Nanobody substitutions at the surface of D-ribose pyranase

A loop tyrosine marks a site on D-ribose pyranase from Aeromonas salmonicida that also includes hydrophobic and charged helical residues. The binder considered here is a 116-residue nanobody. All structures and binding outcomes are computed rather than measured.

Target sequence: MKRGVLLNAPLSALVAQMGHTDEITVCDAGLPIPAGPERIDLALMAGTPNLQTVLKALLTDLVVEKVIMASEIKLISPDTHQALLDQIETHSLEQGKPIAIEYCLHEEFKTRSRQSKAIVRSGEITPYANLILCAGVAF

Starting nanobody: QVQLQESGGGLVQPGGSLRLSCAASGDISRFNTTGWYRQSPGKQRELVATIVGGGRKLHVYSVKGRFTISRENAKNAWYLQMNSLKPEDTGVYYCHAETRFYDSSWGQGTQVTVSS

Co-folded model of the target and the binder:
């Protein structure tokens, strides 16, 4: 079997193919997913897997330089927002490089997600629990 | 497709009050969120206040205690009562509604100007 935390074959291939500044969207169950980006649908049922679980798997093998979230998350889903900030900070320390956090309106987030290499759908049901990971370099 | 129309903007002195109204062309019970955004000159549009599922009212810190959002489902409308207005509240105010499937509707905006 594959060693490590990330076992999922489509996600493993995606991470291995990520170049500097390539983007991955990780989304809740309701986010409209446009044509263009690869759709990787992990949603099993409402709440499963949640966004943080999918993010944990991806971050184990990915250098991230920037994260983008919809600004609405701050007011509408503040507990989830804080949990994601904590998770991003932990990853920043583990990879040894800072991660910039950028916010935009949800409408702009949806448009930006069209540029992602892939969109990874979770079972998350918390409103505005979506983020775009911008890949960095290990060197 | 539900259409949204703002009213109640205008010019007001610091410390004054305005009440914004958003009228919807159809039944608003389908919206999970109904709210107000604003755009100050040279800045990005920002959320100001919203009513979410279950009727919970949320206000950003900068307007808490001064602005109050409300909604009347029977009239297909929601409102923003703006008290103790400051020059930094100047901007275009947009009403916004969104279903639980992220189908958004926006108004065209109404100007609020707070100056001496």
């Amino acid at each position: 079997m594959k060693r490590g935390v990330l076992l999922n074959a489509p996600l493993s291939a995606l991470v291995a193919q990520m170049g500097h500044t390539d983007e991955i969207t990780v989304c809740d169950a309701g986010l409209p997913i446009p044509a263009g980006p690869e759709r990787i649908d992990l949603a099993l049922m409402a709440g499963t897997p949640n966004l943080q679980t999918v993010l944990k798997a991806l971050l184990t093998d990915l250098v991230v330089e920037k994260v983008i979230m919809a600004s609405e998350i701050k007011l509408i889903s503040p507990d989830t927002h804080q949990a994601l900030l904590d998770q991003i900070e932990t990853h920043s320390l583990e990879q040894g490089k800072p991660i910039a956090i950028e916010y935009c309106l949800h409408e702009e987030f949806k448009t930006r997600s069209r540029q992602s290499k892939a969109i990874v759908r979770s079972g998350e049901i918390t409103p505005y629990a979506n983020l775009i990971l911008c890949a960095g370099v290990a060197f | 497709q539900v259409q949204l129309q703002e009213s109640g903007g205008g010019l007001v002195q610091p410390g004054g009050s305005l009440r914004l109204s958003c009228a919807a062309s159809g039944d608003i019970s389908r919206f999970n969120t109904t709210g107000w955004y604003r755009q100050s000159p040279g800045k990005q549009r920002e959320l100001v206040a919203t009513i979410v599922g279950g009727g919970r009212k949320l206000h950003v810190y900068s307007v808490k205690g001064r602005f109050t959002i409300s909604r009347e489902n029977a009239k297909n409308a929601w409102y923003l009562q703006m008290n103790s207005l400051k020059p930094e509240d100047t901007g275009v105010y947009y009403c916004h509604a969104e279903t639980r499937f992220y189908d958004s509707s926006w108004g065209q905006g109404t100007q609020v100007t707070v100056s001496s």

Numbering is sequential along each chain, not by an antibody scheme. Initially, the binder's CDR3 loop meets that tyrosine, Tyr128, while CDR2 and the framework cover target Glu72, Leu75, Ile76 and Leu105. Each design alters the template, meaning the best design so far, and is compared with it.

The first design puts lysine in place of binder Val52, a CDR2 residue resting on target Ile76. Predicted engagement is greatly reduced relative to the template. No reliable pose emerges, possibly because a long, charged side chain suits this hydrophobic spot poorly.

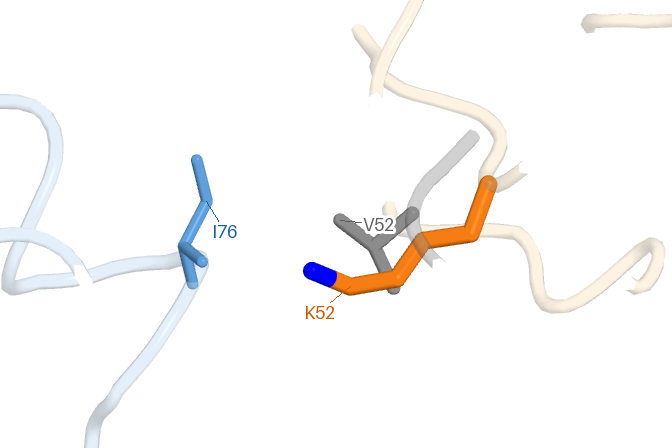
Lysine (orange) in place of Val52 (gray), overlaid on the template's pose, with target Ile76 (blue). Throughout, dashed lines are the polar contacts of just the one model drawn; the text goes by what most predictions agree on, which may be fewer bonds.

Glycine in place of binder Glu98 removes a CDR3 side chain that hydrogen-bonds to target Tyr128 and lies near the like-charged target Glu107. In the model, this appears to compromise binding. The pose becomes uncertain, suggesting that the hydrogen bond or the loop's stiffness outweighs any relief from repulsion.

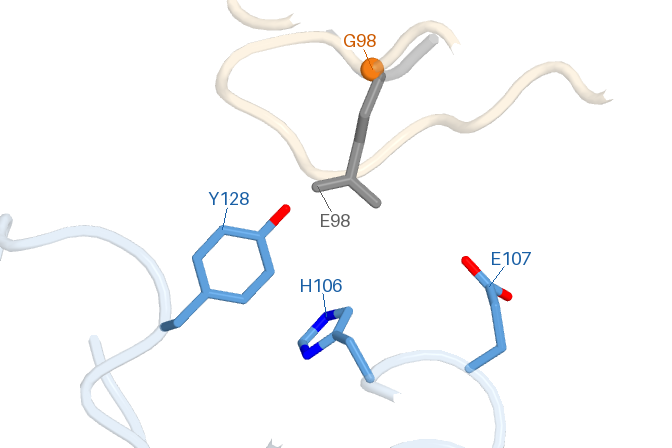
Glycine in place of Glu98, with target His106, Glu107 and Tyr128.

Valine in place of binder Thr34 alters a CDR1 position with no stable target contact. The predicted interaction is roughly preserved, and the template stays. Valine makes no stable contact either, which probably explains the indifference.

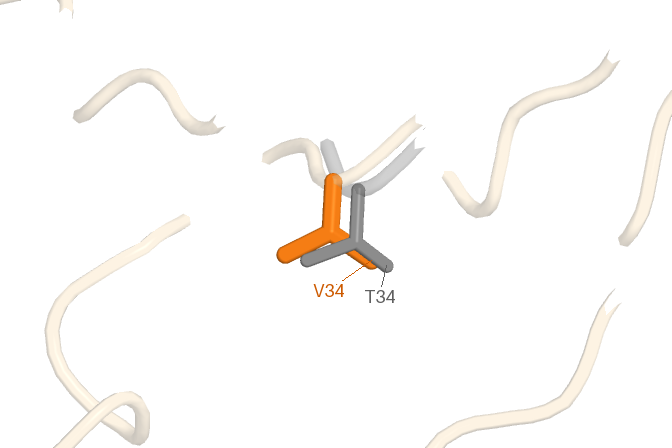
Valine in place of Thr34, with no target residue near enough to draw.

Arginine in place of binder His59 changes a CDR2 residue that grazes target Leu75. The prediction is little effect on binding, so histidine remains. Arginine finds no lasting partner. Binder Tyr61 and Val63 gain packing on target Leu75 as binder Leu58 loses it, and binder Tyr102 gives up some contacts, so gains and losses may cancel.

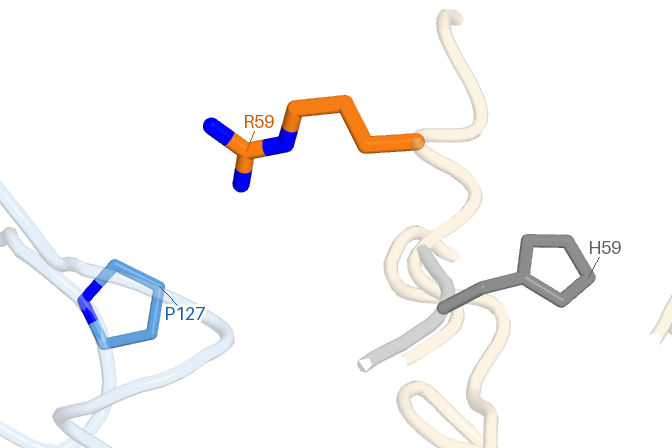
Arginine in place of His59, with the template overlaid on the new pose and target Pro127 shown.

Valine in place of binder Phe101 shrinks a CDR3 residue lightly touching target Gly30 and Pro32. Carrying it, the binder is expected to attach more firmly, and this design becomes the template. Valine makes the same marginal contacts, which leave the gain unexplained.

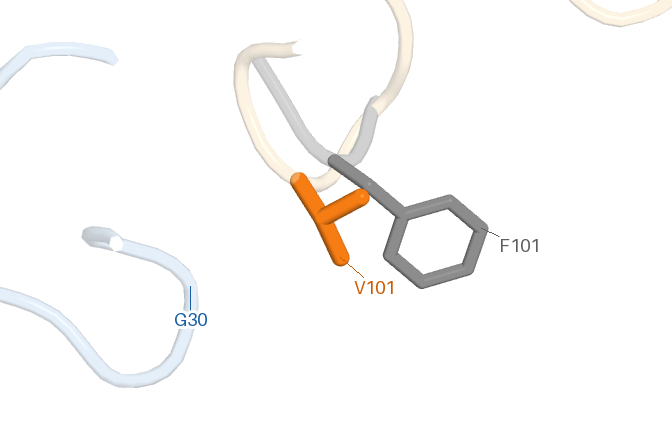
Valine in place of Phe101, with target Gly30.

Valine in place of binder Glu98 puts a branched hydrocarbon where the carboxylate bonds to target Tyr128. This greatly weakens predicted binding. The model cannot place the binder with confidence; like glycine, valine lacks the hydrogen-bonding side chain that may orient CDR3.

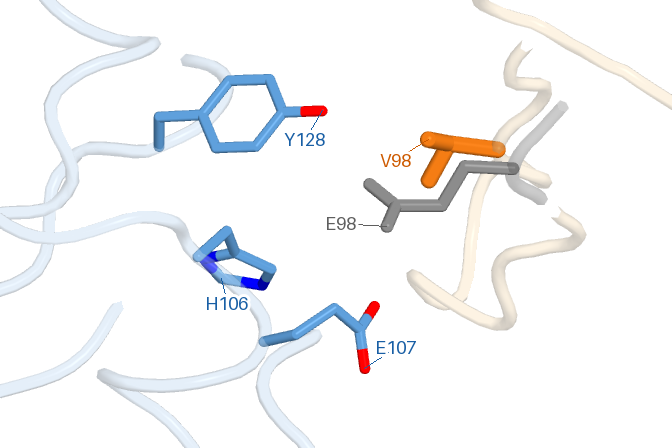
Valine in place of Glu98, with target His106, Glu107 and Tyr128.

Asparagine in place of binder Thr33 alters a CDR1 residue that brushes target Tyr128. Computed engagement is reduced. The light contact persists, but binder Tyr102 loses its hydrogen bond to the Tyr128 backbone and binder Glu98 no longer lies near target Glu107. A more polar residue without threonine's beta branch may unsettle CDR3.

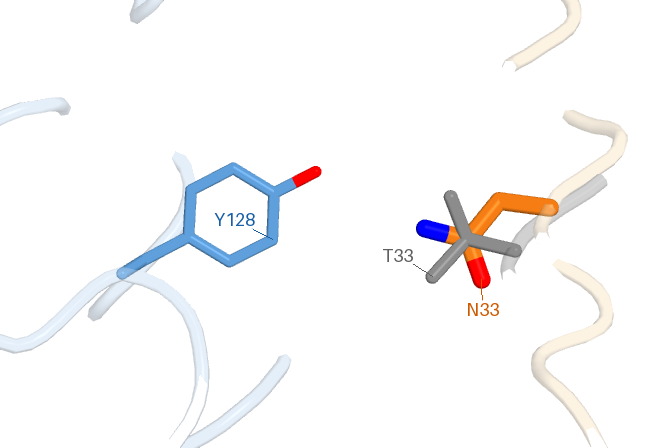
Asparagine in place of Thr33, with target Tyr128.

Valine in place of binder Thr33 exchanges a hydroxyl for a methyl at the same edge of target Tyr128. This appears to boost modelled binding greatly, and the design becomes the template. Valine itself still only brushes Tyr128, but binder Glu98 now packs against that tyrosine, while binder Arg56 and Arg100 hydrogen-bond to the backbones of target Ile76 and Ile125, respectively. Together with the asparagine result, this suggests that a nonpolar, beta-branched residue seats the loops better.

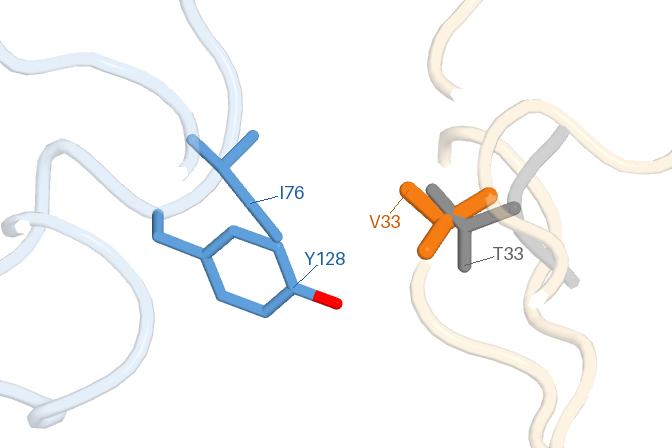
Valine in place of Thr33, with target Ile76 and Tyr128.

Serine in place of binder Asn32 shortens a CDR1 side chain that just reaches target Pro127. The predicted interaction is much weakened. Serine holds no steady contact, and the bonds from binder Arg56 and Arg100 to the target backbone disappear, so reach may matter here.

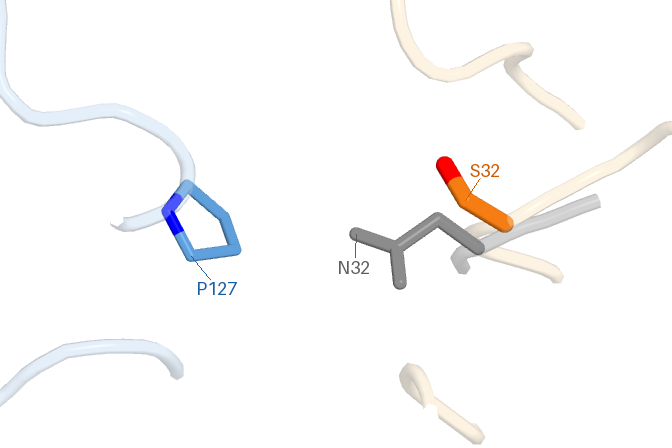
Serine in place of Asn32, with target Pro127.

Aspartate in place of binder Asn32 keeps the size of the residue bordering target Pro127 but adds a charge. The prediction is reduced binding. Aspartate makes no stable contact, and the contacts that arrived with binder Val33 are lost. A carboxylate is plausibly a poor neighbour for the nonpolar proline ring.

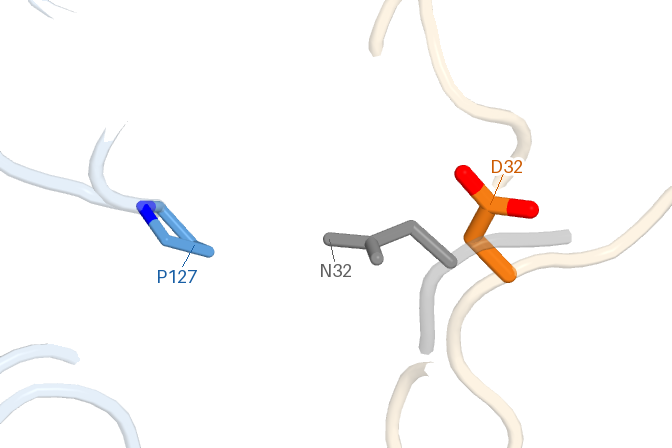
Aspartate in place of Asn32, with target Pro127.

Glutamate in place of binder Ser104 changes a CDR3 residue hydrogen-bonded to target Glu107. The binder is expected to attach far less firmly. Glutamate forms a salt bridge with target Lys110, but Glu107 loses both the serine bond and its packing with binder Trp106. The ion pair probably cannot repay the cost of a larger, negative residue beside Glu107.

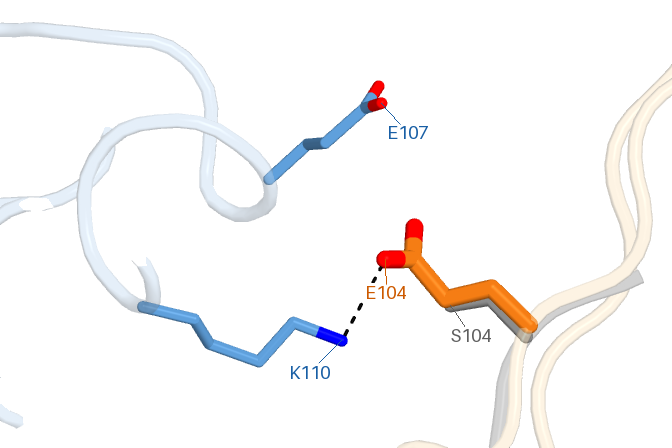
Glutamate in place of Ser104, with target Glu107 and Lys110.

Leucine in place of binder Thr50 enlarges a CDR2 residue lying against target Ile76. This sharply weakens predicted binding. No dependable pose is found, perhaps because leucine, although chemically suited to isoleucine, is too large for the space.

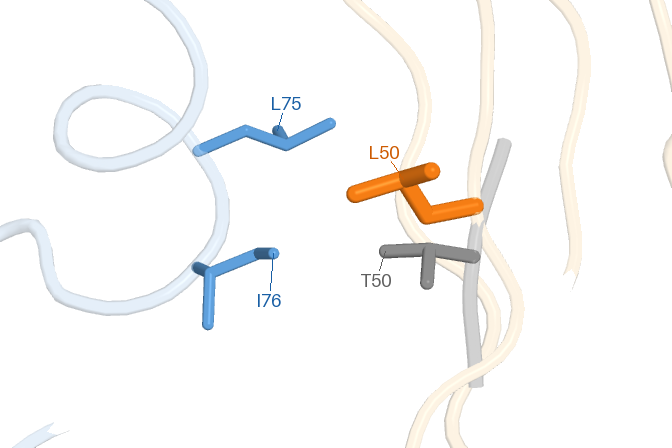
Leucine in place of Thr50, with target Leu75 and Ile76.

Phenylalanine in place of binder Leu58 introduces a ring where CDR2 packs against target Leu75 and Ile76. Computed engagement falls far below the template's. The ring keeps only Leu75, and binder Arg56 and Arg100 lose their bonds to the target backbone, although binder Ser104 gains a hydrogen bond to target Lys110. The flat ring likely fits this patch less closely than leucine.

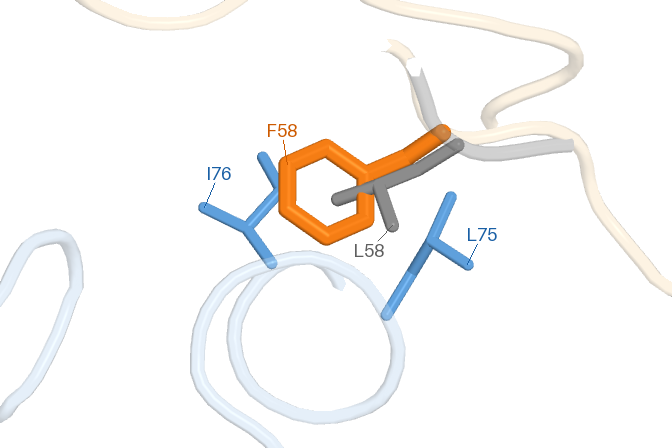
Phenylalanine in place of Leu58, with target Leu75 and Ile76.

Valine in place of binder Tyr102 replaces a CDR3 ring that packs among target Asp28, Gly30, Leu31, Pro32, His106 and Tyr128. This tyrosine also hydrogen-bonds to target Asp28, Asn130 and the Tyr128 backbone, and through its own backbone to target Lys110. The substitution appears to compromise modelled binding severely. Valine keeps no steady contact, and binder Arg56 and Glu98 also lose contacts, presumably because a short, nonpolar residue cannot anchor the loop in this pocket.

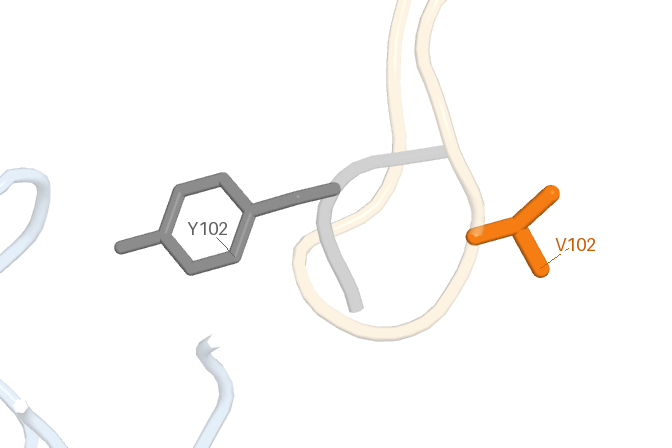
Valine in place of Tyr102, with the template overlaid on the new pose and no target residue near enough to draw.

Methionine in place of binder Asn32 lengthens the side chain that skims target Pro127. The predicted interaction is strengthened, and this design becomes the template. Methionine packs against target Pro127 and Tyr128, although binder Val52 and Arg56 lose their contacts with target Ile76. A flexible, nonpolar chain seems to reach rings that serine, aspartate and asparagine cannot cover.

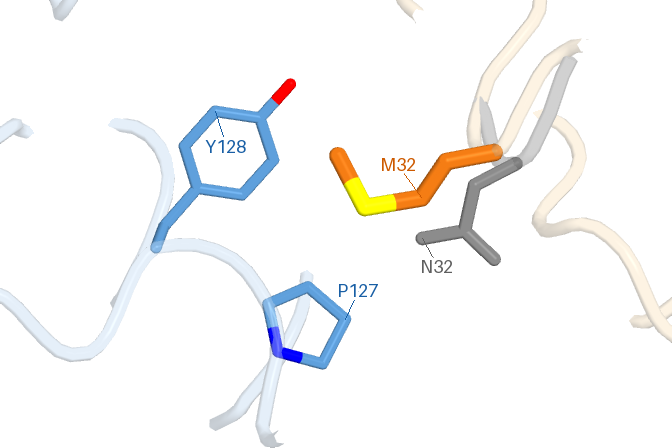
Methionine in place of Asn32, with target Pro127 and Tyr128.

Tyrosine in place of binder Glu98 changes a residue that now both packs against and hydrogen-bonds to target Tyr128, still near target Glu107. The prediction is greatly reduced binding. As with glycine and valine, the pose is unresolved, suggesting that glutamate's shape and carboxylate together suit this position.

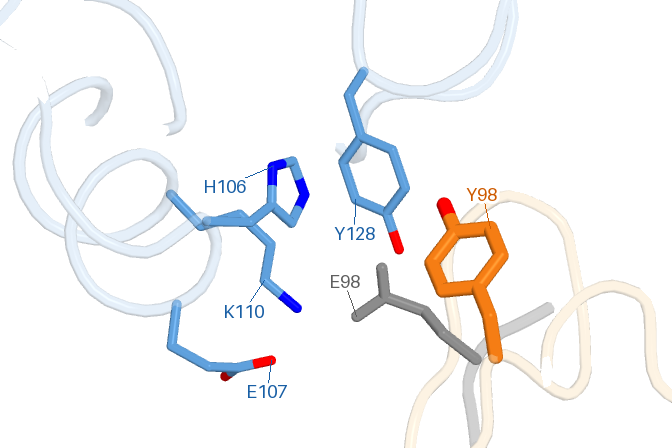
Tyrosine in place of Glu98, overlaid on the template's pose, with target His106, Glu107, Lys110 and Tyr128.

Valine in place of binder Thr34 recurs on the current template, where threonine still lacks a stable target contact. The binder is expected to attach about equally firmly, and threonine is retained. Valine again finds no partner, consistent with a position outside the interface.

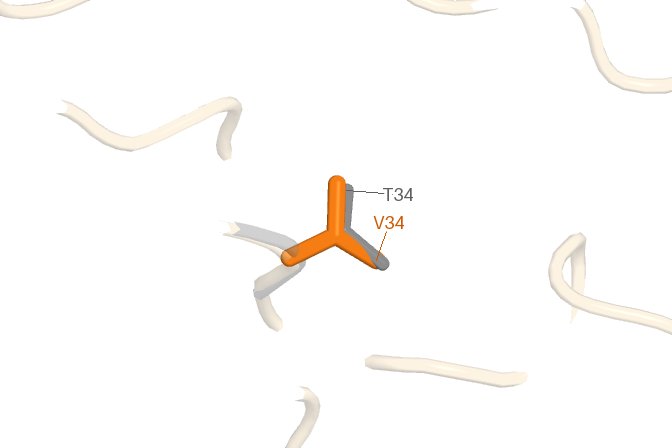
Valine in place of Thr34, with no target residue close enough to show.

The best design overall carries methionine in place of Asn32, valine in place of Thr33 and valine in place of Phe101. It is predicted to bind far better than the starting nanobody, through a confidently modelled interface.

Final nanobody: QVQLQESGGGLVQPGGSLRLSCAASGDISRFMVTGWYRQSPGKQRELVATIVGGGRKLHVYSVKGRFTISRENAKNAWYLQMNSLKPEDTGVYYCHAETRVYDSSWGQGTQVTVSS

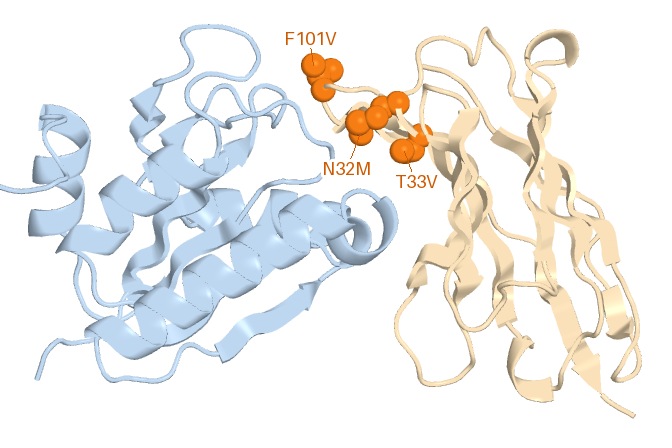
The final complex, with the target pale blue, the binder pale orange and the substituted side chains as orange spheres.

The predictions favor a binder that fills the pocket between target Asp28 and Tyr128 with tyrosine at position 102, supplying both a ring and hydrogen bonds. They favor glutamate at 98 against target Tyr128, despite the nearby like charge, and a small hydrogen-bonding residue at 104 facing target Glu107. Beside target Pro127 and Tyr128, the preferred residues are nonpolar: long, flexible methionine at 32 and compact valine at 33, both of which pack against Tyr128 in the final complex. Valine is also preferred to phenylalanine at 101, for reasons the contacts do not reveal.

At target Leu75 and Ile76, the predictions favor modest, uncharged side chains such as binder Thr50, Val52 and Leu58. Framework Tyr37, Arg45, Leu47 and Trp106, with CDR3 Arg100, complete the interface, though no substitution tests them. The changes to avoid, on this computed evidence, are added bulk at binder positions 50 and 58, lysine at 52, glutamate at 104, short polar residues at 32, asparagine at 33, and loss of Glu98 or Tyr102.